The surface covered by the starting binder was formed mainly by a helical stretch bearing tyrosine, leucine and arginine side chains, together with a neighbouring proline-alanine loop. It belonged to a recombinase domain-containing protein from Streptosporangiales, and the binder was a helical minibinder of 72 residues.

Target sequence: MNTTPTAPARRRGRPPCCPPEVVRRIIALRSQGSSLAAISRILNEEGVRTPAGGRVWQKSYVDRLLHTRYARELLDAPGTTA

Starting binder sequence: HHPSLRDIILFMLVLEAIEKYYRLGMTPEELKREIMRVTGLSEEKAANIVIPVIANGEITFEDFESILRADQ

Each candidate made a pair of edits to the running best, which at first was the starting binder. All structures and effects on binding were computed rather than measured, and may be mistaken.

## Candidate 1

Glu29Asp shortened a helix 2 residue whose backbone hydrogen-bonded to that of target Ala52, and Ala47Phe enlarged a helix 3 residue lying against target Tyr61. The modelled complex suggested that the pair greatly loosened binding relative to the starting binder. No reliable pose emerged, so crowding by the phenyl ring was only a possible explanation.

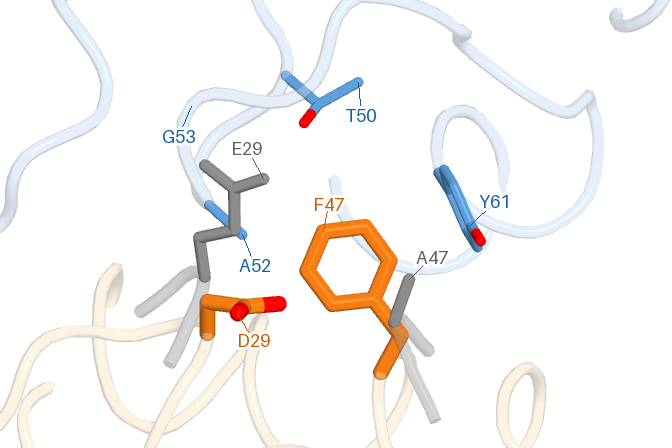
Ala47Phe and Glu29Asp near target Ala52 and Tyr61, with old side chains in gray, new ones in orange and target residues in blue. Throughout, dashed lines are the polar contacts of just the one model drawn; the text follows the consensus of the predictions, so the two can differ.

## Candidate 2

Leu24Ala trimmed a helix 1 residue with no persistent target contact, while Ala55Tyr enlarged a helix 3 residue that touched target Thr68. Together they were predicted to improve binding greatly, and the candidate became the running best. Binder Ala24 still made no lasting contact, but Tyr55 reached target Val23, Pro51, Leu65 and Tyr70 as well as Thr68. The ring probably filled a largely hydrophobic pocket beyond the reach of alanine, although the edits were not tested separately.

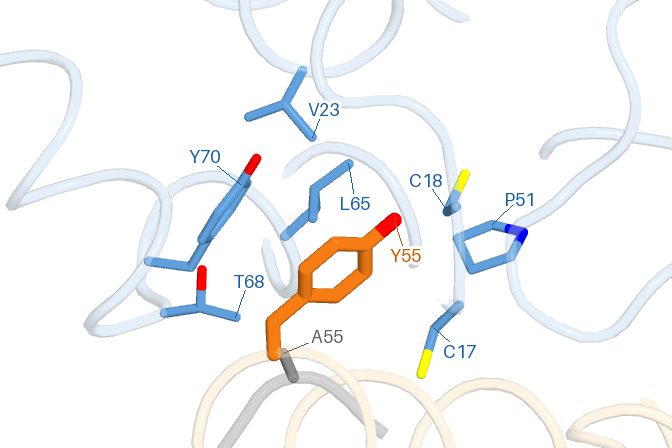
Ala55Tyr among target Val23, Pro51, Leu65, Thr68 and Tyr70.

## Candidate 3

Ile54Ala shortened a side chain resting on target Pro51. Asn56Asp placed a charge at the end of helix 3, where the asparagine touched target Thr68 and hydrogen-bonded to Arg69. This variant was a stronger predicted binder than the running best and replaced it.

Binder Ala54 now met target Pro16, and Asp56 kept the old contacts while adding a hydrogen bond to the backbone of target Tyr70. Elsewhere, binder Tyr21 bonded to the backbone of target Arg14, and binder Tyr55 left target Thr68. A carboxylate plausibly suited the backbone amides and nearby arginine, though either edit could have contributed.

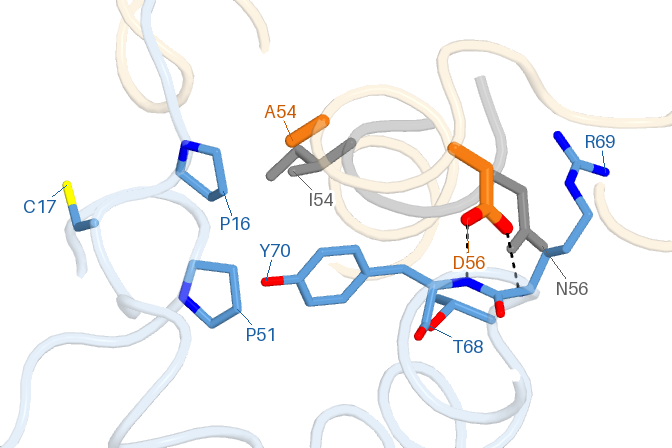
Asn56Asp and Ile54Ala with target Pro16, Pro51, Thr68, Arg69 and Tyr70.

## Candidate 4

Tyr21Leu replaced the helix 1 ring that contacted target Gly13 and Arg14. Tyr55Arg replaced the pocket ring, which by now also touched target Pro16 and bonded to the backbone of target Cys18. The modelled interaction lost much of its strength against the running best. The binder could not be placed with confidence, but burying a charge among hydrophobic residues was a likely cost.

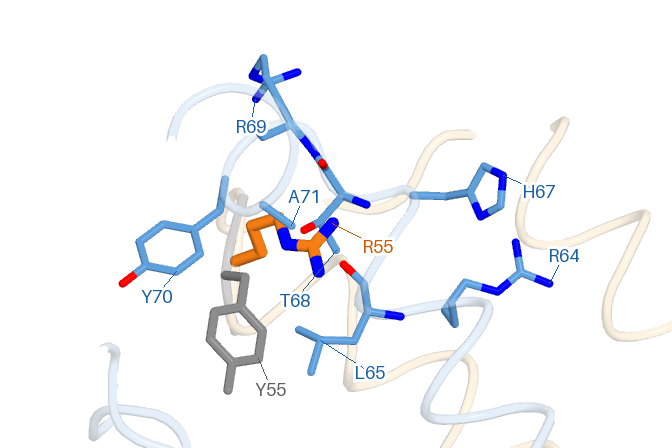
Tyr55Arg, laid onto the earlier design's pose, near target Leu65, Thr68 and Tyr70.

## Candidate 5

Asn48Leu removed a helix 3 amide that hydrogen-bonded to target Ser60 and touched Tyr61, and Tyr55Thr put a small residue in the pocket. The model suggested that these edits loosened binding considerably. Binder Leu48 reached target Arg64 but lost the hydrogen bond, while Thr55 retained only target Tyr70. New contacts with target Arg14 and Cys17 apparently could not offset these losses.

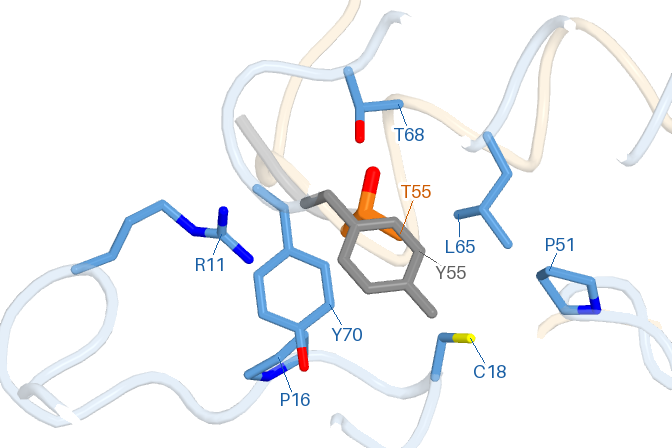
Tyr55Thr with target Pro16, Cys18, Pro51, Leu65 and Tyr70.

## Candidate 6

Tyr22Arg changed a helix 1 residue lying against target Arg12, and Ala47Val added modest bulk beside target Tyr61. The edits improved predicted binding and were carried forward. Binder Arg22 still touched target Arg12, whereas Val47 now spanned target Ala52 and Tyr61, as binder Val50 drew away from that alanine. A snug fit for the small branched side chain was a reasonable explanation, though a contribution from Arg22 could not be excluded.

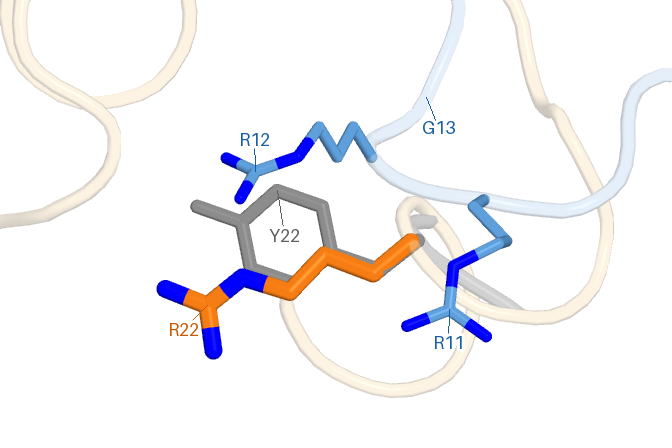
Tyr22Arg beside target Arg11, Arg12 and Gly13.

## Candidate 7

Glu44Asp shortened a helix 3 residue that touched target Gln58 and Tyr61 and hydrogen-bonded to Ser60. Val47Lys replaced the valine between target Ala52 and Tyr61. The variant was computed to be a much weaker binder than the running best. Binder Asp44 bonded to target Tyr61 instead, and neither Lys47 nor binder Lys32 rested on target Ala52. A long, charged side chain may have been ill suited to this small nonpolar patch.

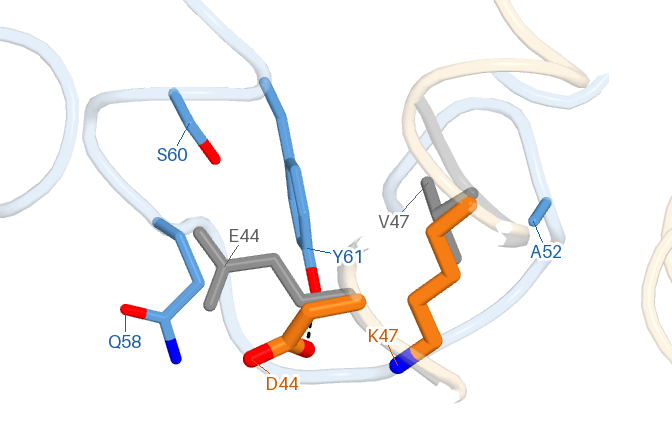
Glu44Asp and Val47Lys with target Ala52, Gln58, Ser60 and Tyr61.

## Candidate 8

Asn48Glu introduced an acid beside target Ser60 and Tyr61, while Asp56Asn restored the amide facing target Thr68, Arg69 and Tyr70. The predicted interaction lost strength against the running best. Binder Glu48 gained a salt bridge to target Arg64, binder Pro52 lost contact with that arginine, and Asn56 kept the aspartate's contacts. These changes did not clearly explain the result, although the charge at binder position 56 may have mattered.

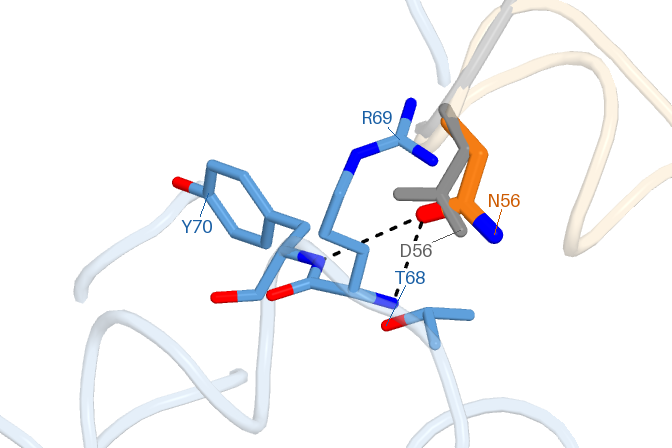
Asp56Asn beside target Thr68, Arg69 and Tyr70.

## Candidate 9

Arg22Pro altered the residue against target Arg12, and Ser66Thr a helix 4 residue that only grazed target Arg64. The modelled complex pointed to looser binding than in the running best. Both contacts were unchanged and offered no explanation. Proline, which lacks a backbone amide hydrogen, may have disturbed helix 1.

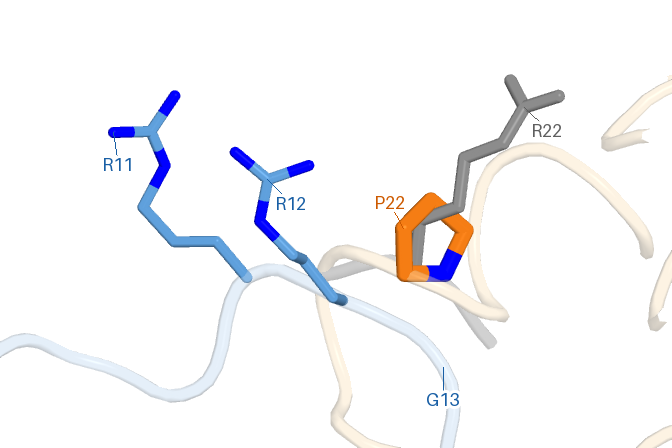
Arg22Pro beside target Arg11, Arg12 and Gly13.

## Candidate 10

Tyr21Gln removed the ring at target Gly13 and Arg14, and Val50Ile enlarged a helix 3 residue in marginal contact with target Ala52. The pair was predicted to weaken binding. Both new side chains made only glancing contacts, and binder Met26, Thr27 and Pro28 released target Arg14. Either that release or a poor fit of the larger isoleucine could have contributed.

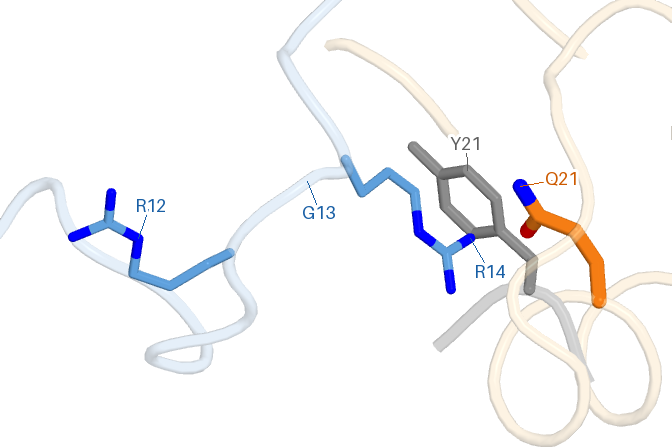
Tyr21Gln beside target Arg12, Gly13 and Arg14.

## Candidate 11

Glu44Gln neutralised the acid at target Gln58, Ser60 and Tyr61, and Tyr55Thr again replaced the pocket tyrosine. This variant was expected to be a weaker binder than the running best. Binder Gln44 hydrogen-bonded to target Gln58 in place of Ser60, and Thr55 reached only target Thr68 and Tyr70. Contacts with target Gly13 and Arg14 also lapsed. As in candidate 5, threonine seemed too small for the pocket.

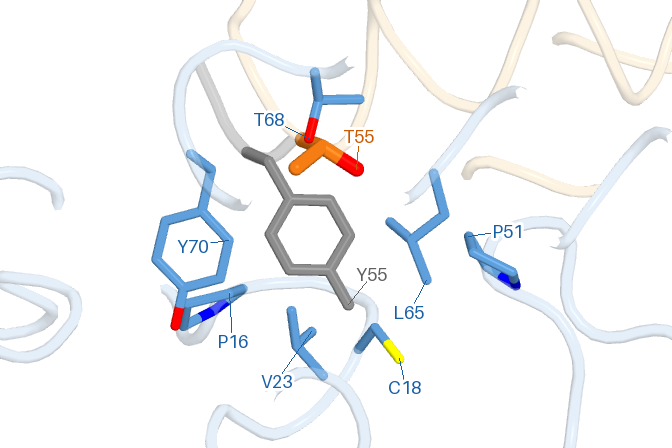
Tyr55Thr with target Val23, Pro51, Leu65, Thr68 and Tyr70.

## Candidate 12

Tyr21Glu replaced the ring at target Gly13 and Arg14 with an acid, and Asp56Leu replaced the acid bonded to target Arg69 and Tyr70. The computed interaction was far weaker than that of the running best. Binder Glu21 merely brushed target Arg12, while Leu56 lay against target Arg69 and Tyr70 without hydrogen bonds. Leucine's side chain cannot satisfy backbone amides, which probably accounted for part of the loss.

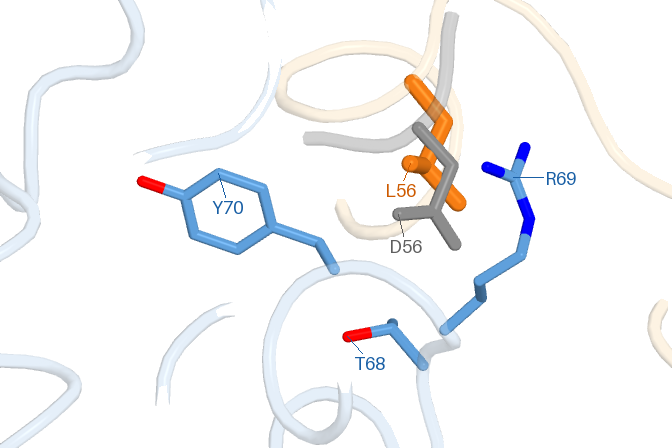
Asp56Leu beside target Thr68, Arg69 and Tyr70.

## Candidate 13

Tyr21Ser and Arg22Lys changed the adjacent helix 1 residues that engaged target Arg12, Gly13 and Arg14. The model suggested essentially no change in binding, and the running best was retained. Neither new residue held a lasting contact, and binder residues 26 to 28 let go of target Arg14, while binder Tyr55 picked up target Cys17. The target's N-terminal segment thus appeared to contribute little, making its release a doubtful explanation for candidate 10.

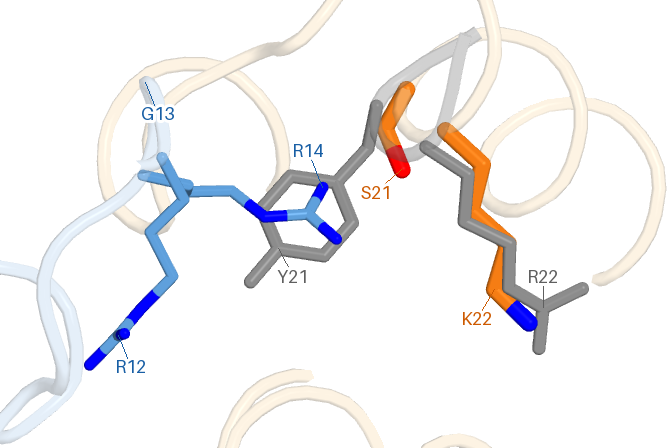
Tyr21Ser and Arg22Lys with target Arg12, Gly13 and Arg14.

## Candidate 14

Tyr55Trp enlarged the pocket ring, and Asp56Phe put another ring in place of the acid bonded to target Arg69 and Tyr70. The edits sharply weakened predicted binding. The pose shifted: binder Trp55 touched target Cys17, Cys18, Val23 and Tyr70 but no longer Pro16, Pro51 or Leu65, and neither new residue formed hydrogen bonds with the target. The two bulky groups probably could not be seated in the earlier arrangement.

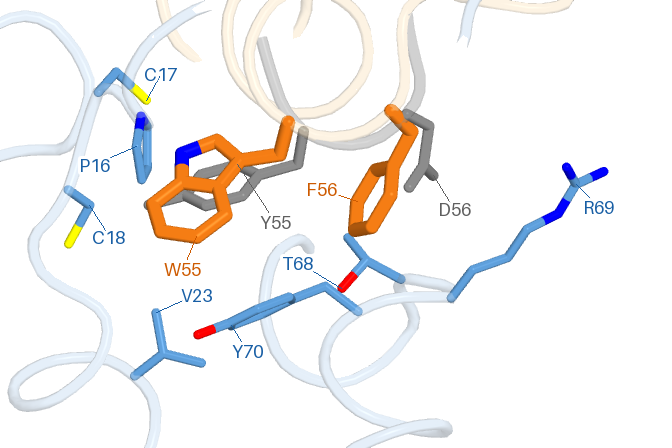
Tyr55Trp and Asp56Phe near target Cys18, Val23, Arg69 and Tyr70, with the old binder laid onto the new pose.

## Candidate 15

Ile51Lys placed a charge at a central helix 3 position contacting target Pro51, Tyr61, Arg64 and Leu65, and Tyr55Val shrank the pocket residue one turn away. The variant was a far weaker predicted binder than the running best. No dependable pose was obtained, plausibly because the edits together dismantled the hydrophobic centre of the interface.

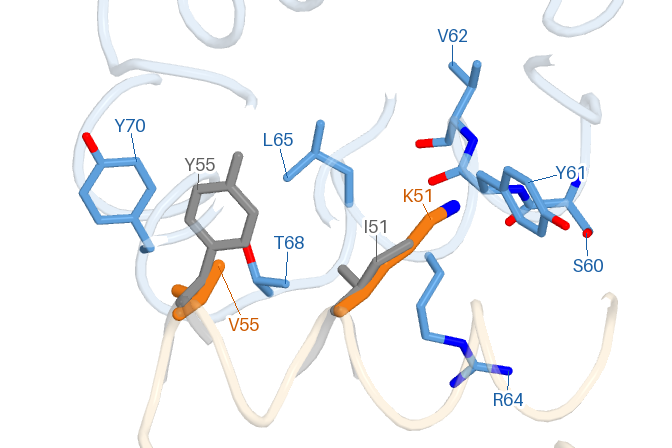
Tyr55Val and Ile51Lys, laid onto the earlier design's pose, near target Tyr61, Arg64, Leu65 and Tyr70.

## Candidate 16

Met26Leu changed a loop residue whose backbone paired with that of target Arg14, and Glu44Asn replaced the acid at target Gln58, Ser60 and Tyr61. The modelled interaction roughly kept the strength of the running best, and the edits were not adopted. Binder Leu26 preserved the backbone bond, and Asn44 still bonded to target Ser60 despite losing the other contacts. Those hydrogen bonds may have been all these positions needed to supply.

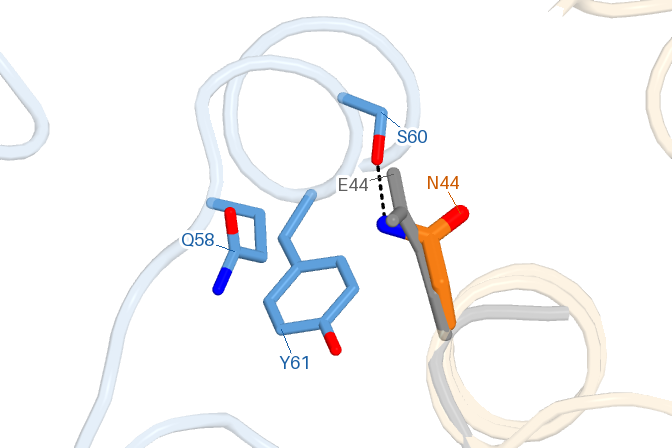
Glu44Asn beside target Gln58, Ser60 and Tyr61.

## Candidate 17

Glu44Lys reversed the charge of the residue bonded to target Ser60, and Ile67Asp replaced a helix 4 side chain resting on target Arg64. The modelled complex indicated looser binding. Binder Lys44 touched only target Tyr61, and Asp67 scarcely reached target Arg64, forming no salt bridge. The lost hydrogen bond, the lost packing and a lysine facing an arginine-rich target were all plausible costs.

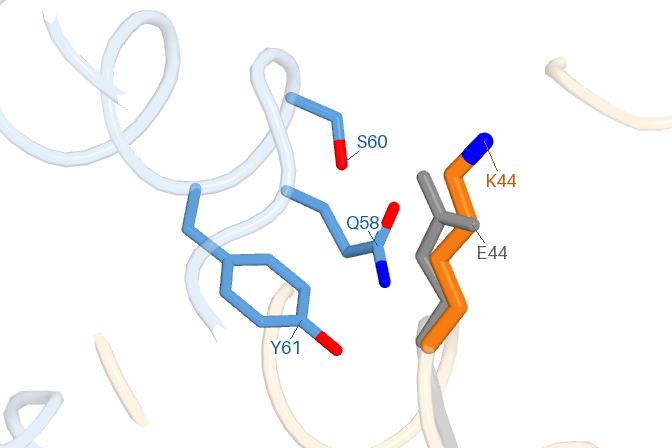
Glu44Lys beside target Gln58, Ser60 and Tyr61.

## Candidate 18

Glu29Tyr changed the residue whose backbone bonded to target Ala52, and Val47Tyr enlarged the one spanning target Ala52 and Tyr61. The pair was computed to weaken binding. Binder Tyr47 added hydrogen bonds to target Thr50 and the Ala52 backbone, but Tyr29 lost its backbone bond and binder Lys32 left target Ala52. The added bulk may have pushed helix 2 away from the target loop.

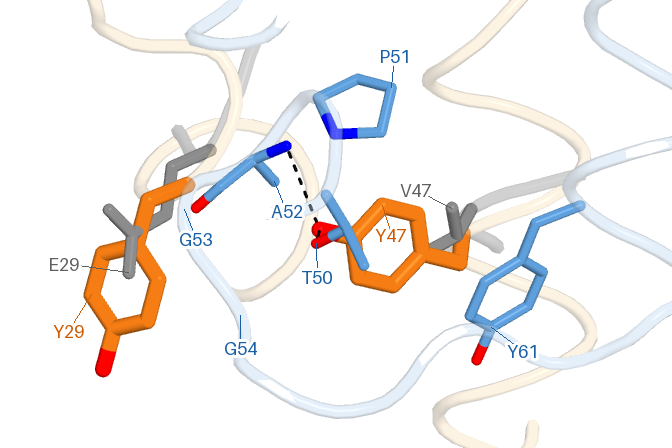
Val47Tyr and Glu29Tyr with target Thr50, Pro51, Ala52 and Tyr61.

## Candidate 19

Val47Tyr, at target Ala52 and Tyr61, was paired with Ile51Leu, which reshaped the side chain against target Pro51, Tyr61, Arg64 and Leu65. The predicted interaction lost a great deal of strength against the running best. Binder Tyr47 made the same contacts as in candidate 18, but Leu51 no longer reached target Leu65, and contacts with target Gly13 and Arg14 lapsed. The larger loss suggested that isoleucine's shape mattered as well as its hydrophobicity.

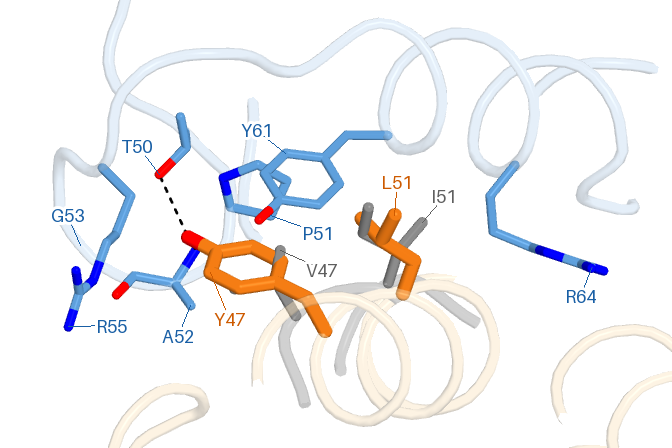
Val47Tyr and Ile51Leu with target Thr50, Pro51, Ala52, Tyr61 and Arg64.

## The final design and the target's preferences

Candidate 6 was the best design overall, carrying Tyr22Arg, Leu24Ala, Ala47Val, Ile54Ala, Ala55Tyr and Asn56Asp. It was predicted to bind far better than the starting binder, and its interface was modelled with confidence.

Final binder sequence: HHPSLRDIILFMLVLEAIEKYRRAGMTPEELKREIMRVTGLSEEKAVNIVIPVAYDGEITFEDFESILRADQ

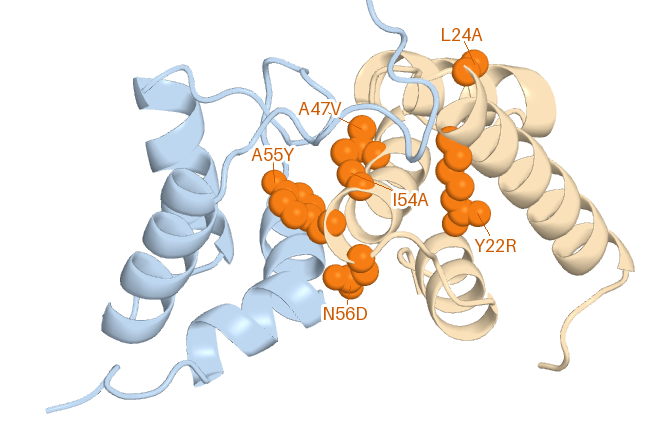
The whole final complex, with the target in pale blue, the binder in pale orange and side chains that differ from the start as orange spheres.

Because the edits came in pairs, preferences at single positions remained inferences. The predictions favoured an interface carried by binder helix 3. At its centre, Tyr55 filled the pocket lined by target Pro16, Val23, Pro51, Leu65 and Tyr70 and bonded to the backbone of target Cys18, with binder Ile51 packed alongside. Every candidate that replaced either residue fared worse, even with tryptophan at 55 or leucine at 51.

Around this centre, the predictions favoured a small nonpolar side chain such as valine at binder position 47, and aspartate at 56 to meet the backbone of target Arg69 and Tyr70. They also favoured hydrogen bonds to target Ser60, from asparagine at binder position 48 and glutamate or asparagine at 44. Contacts with target Arg12 to Arg14 appeared more dispensable. The changes to avoid, on this evidence, were positive charge at binder positions 44, 47, 51 or 55, aromatic bulk at 47, hydrophobic residues at 48 or 56, and proline at 22 in helix 1.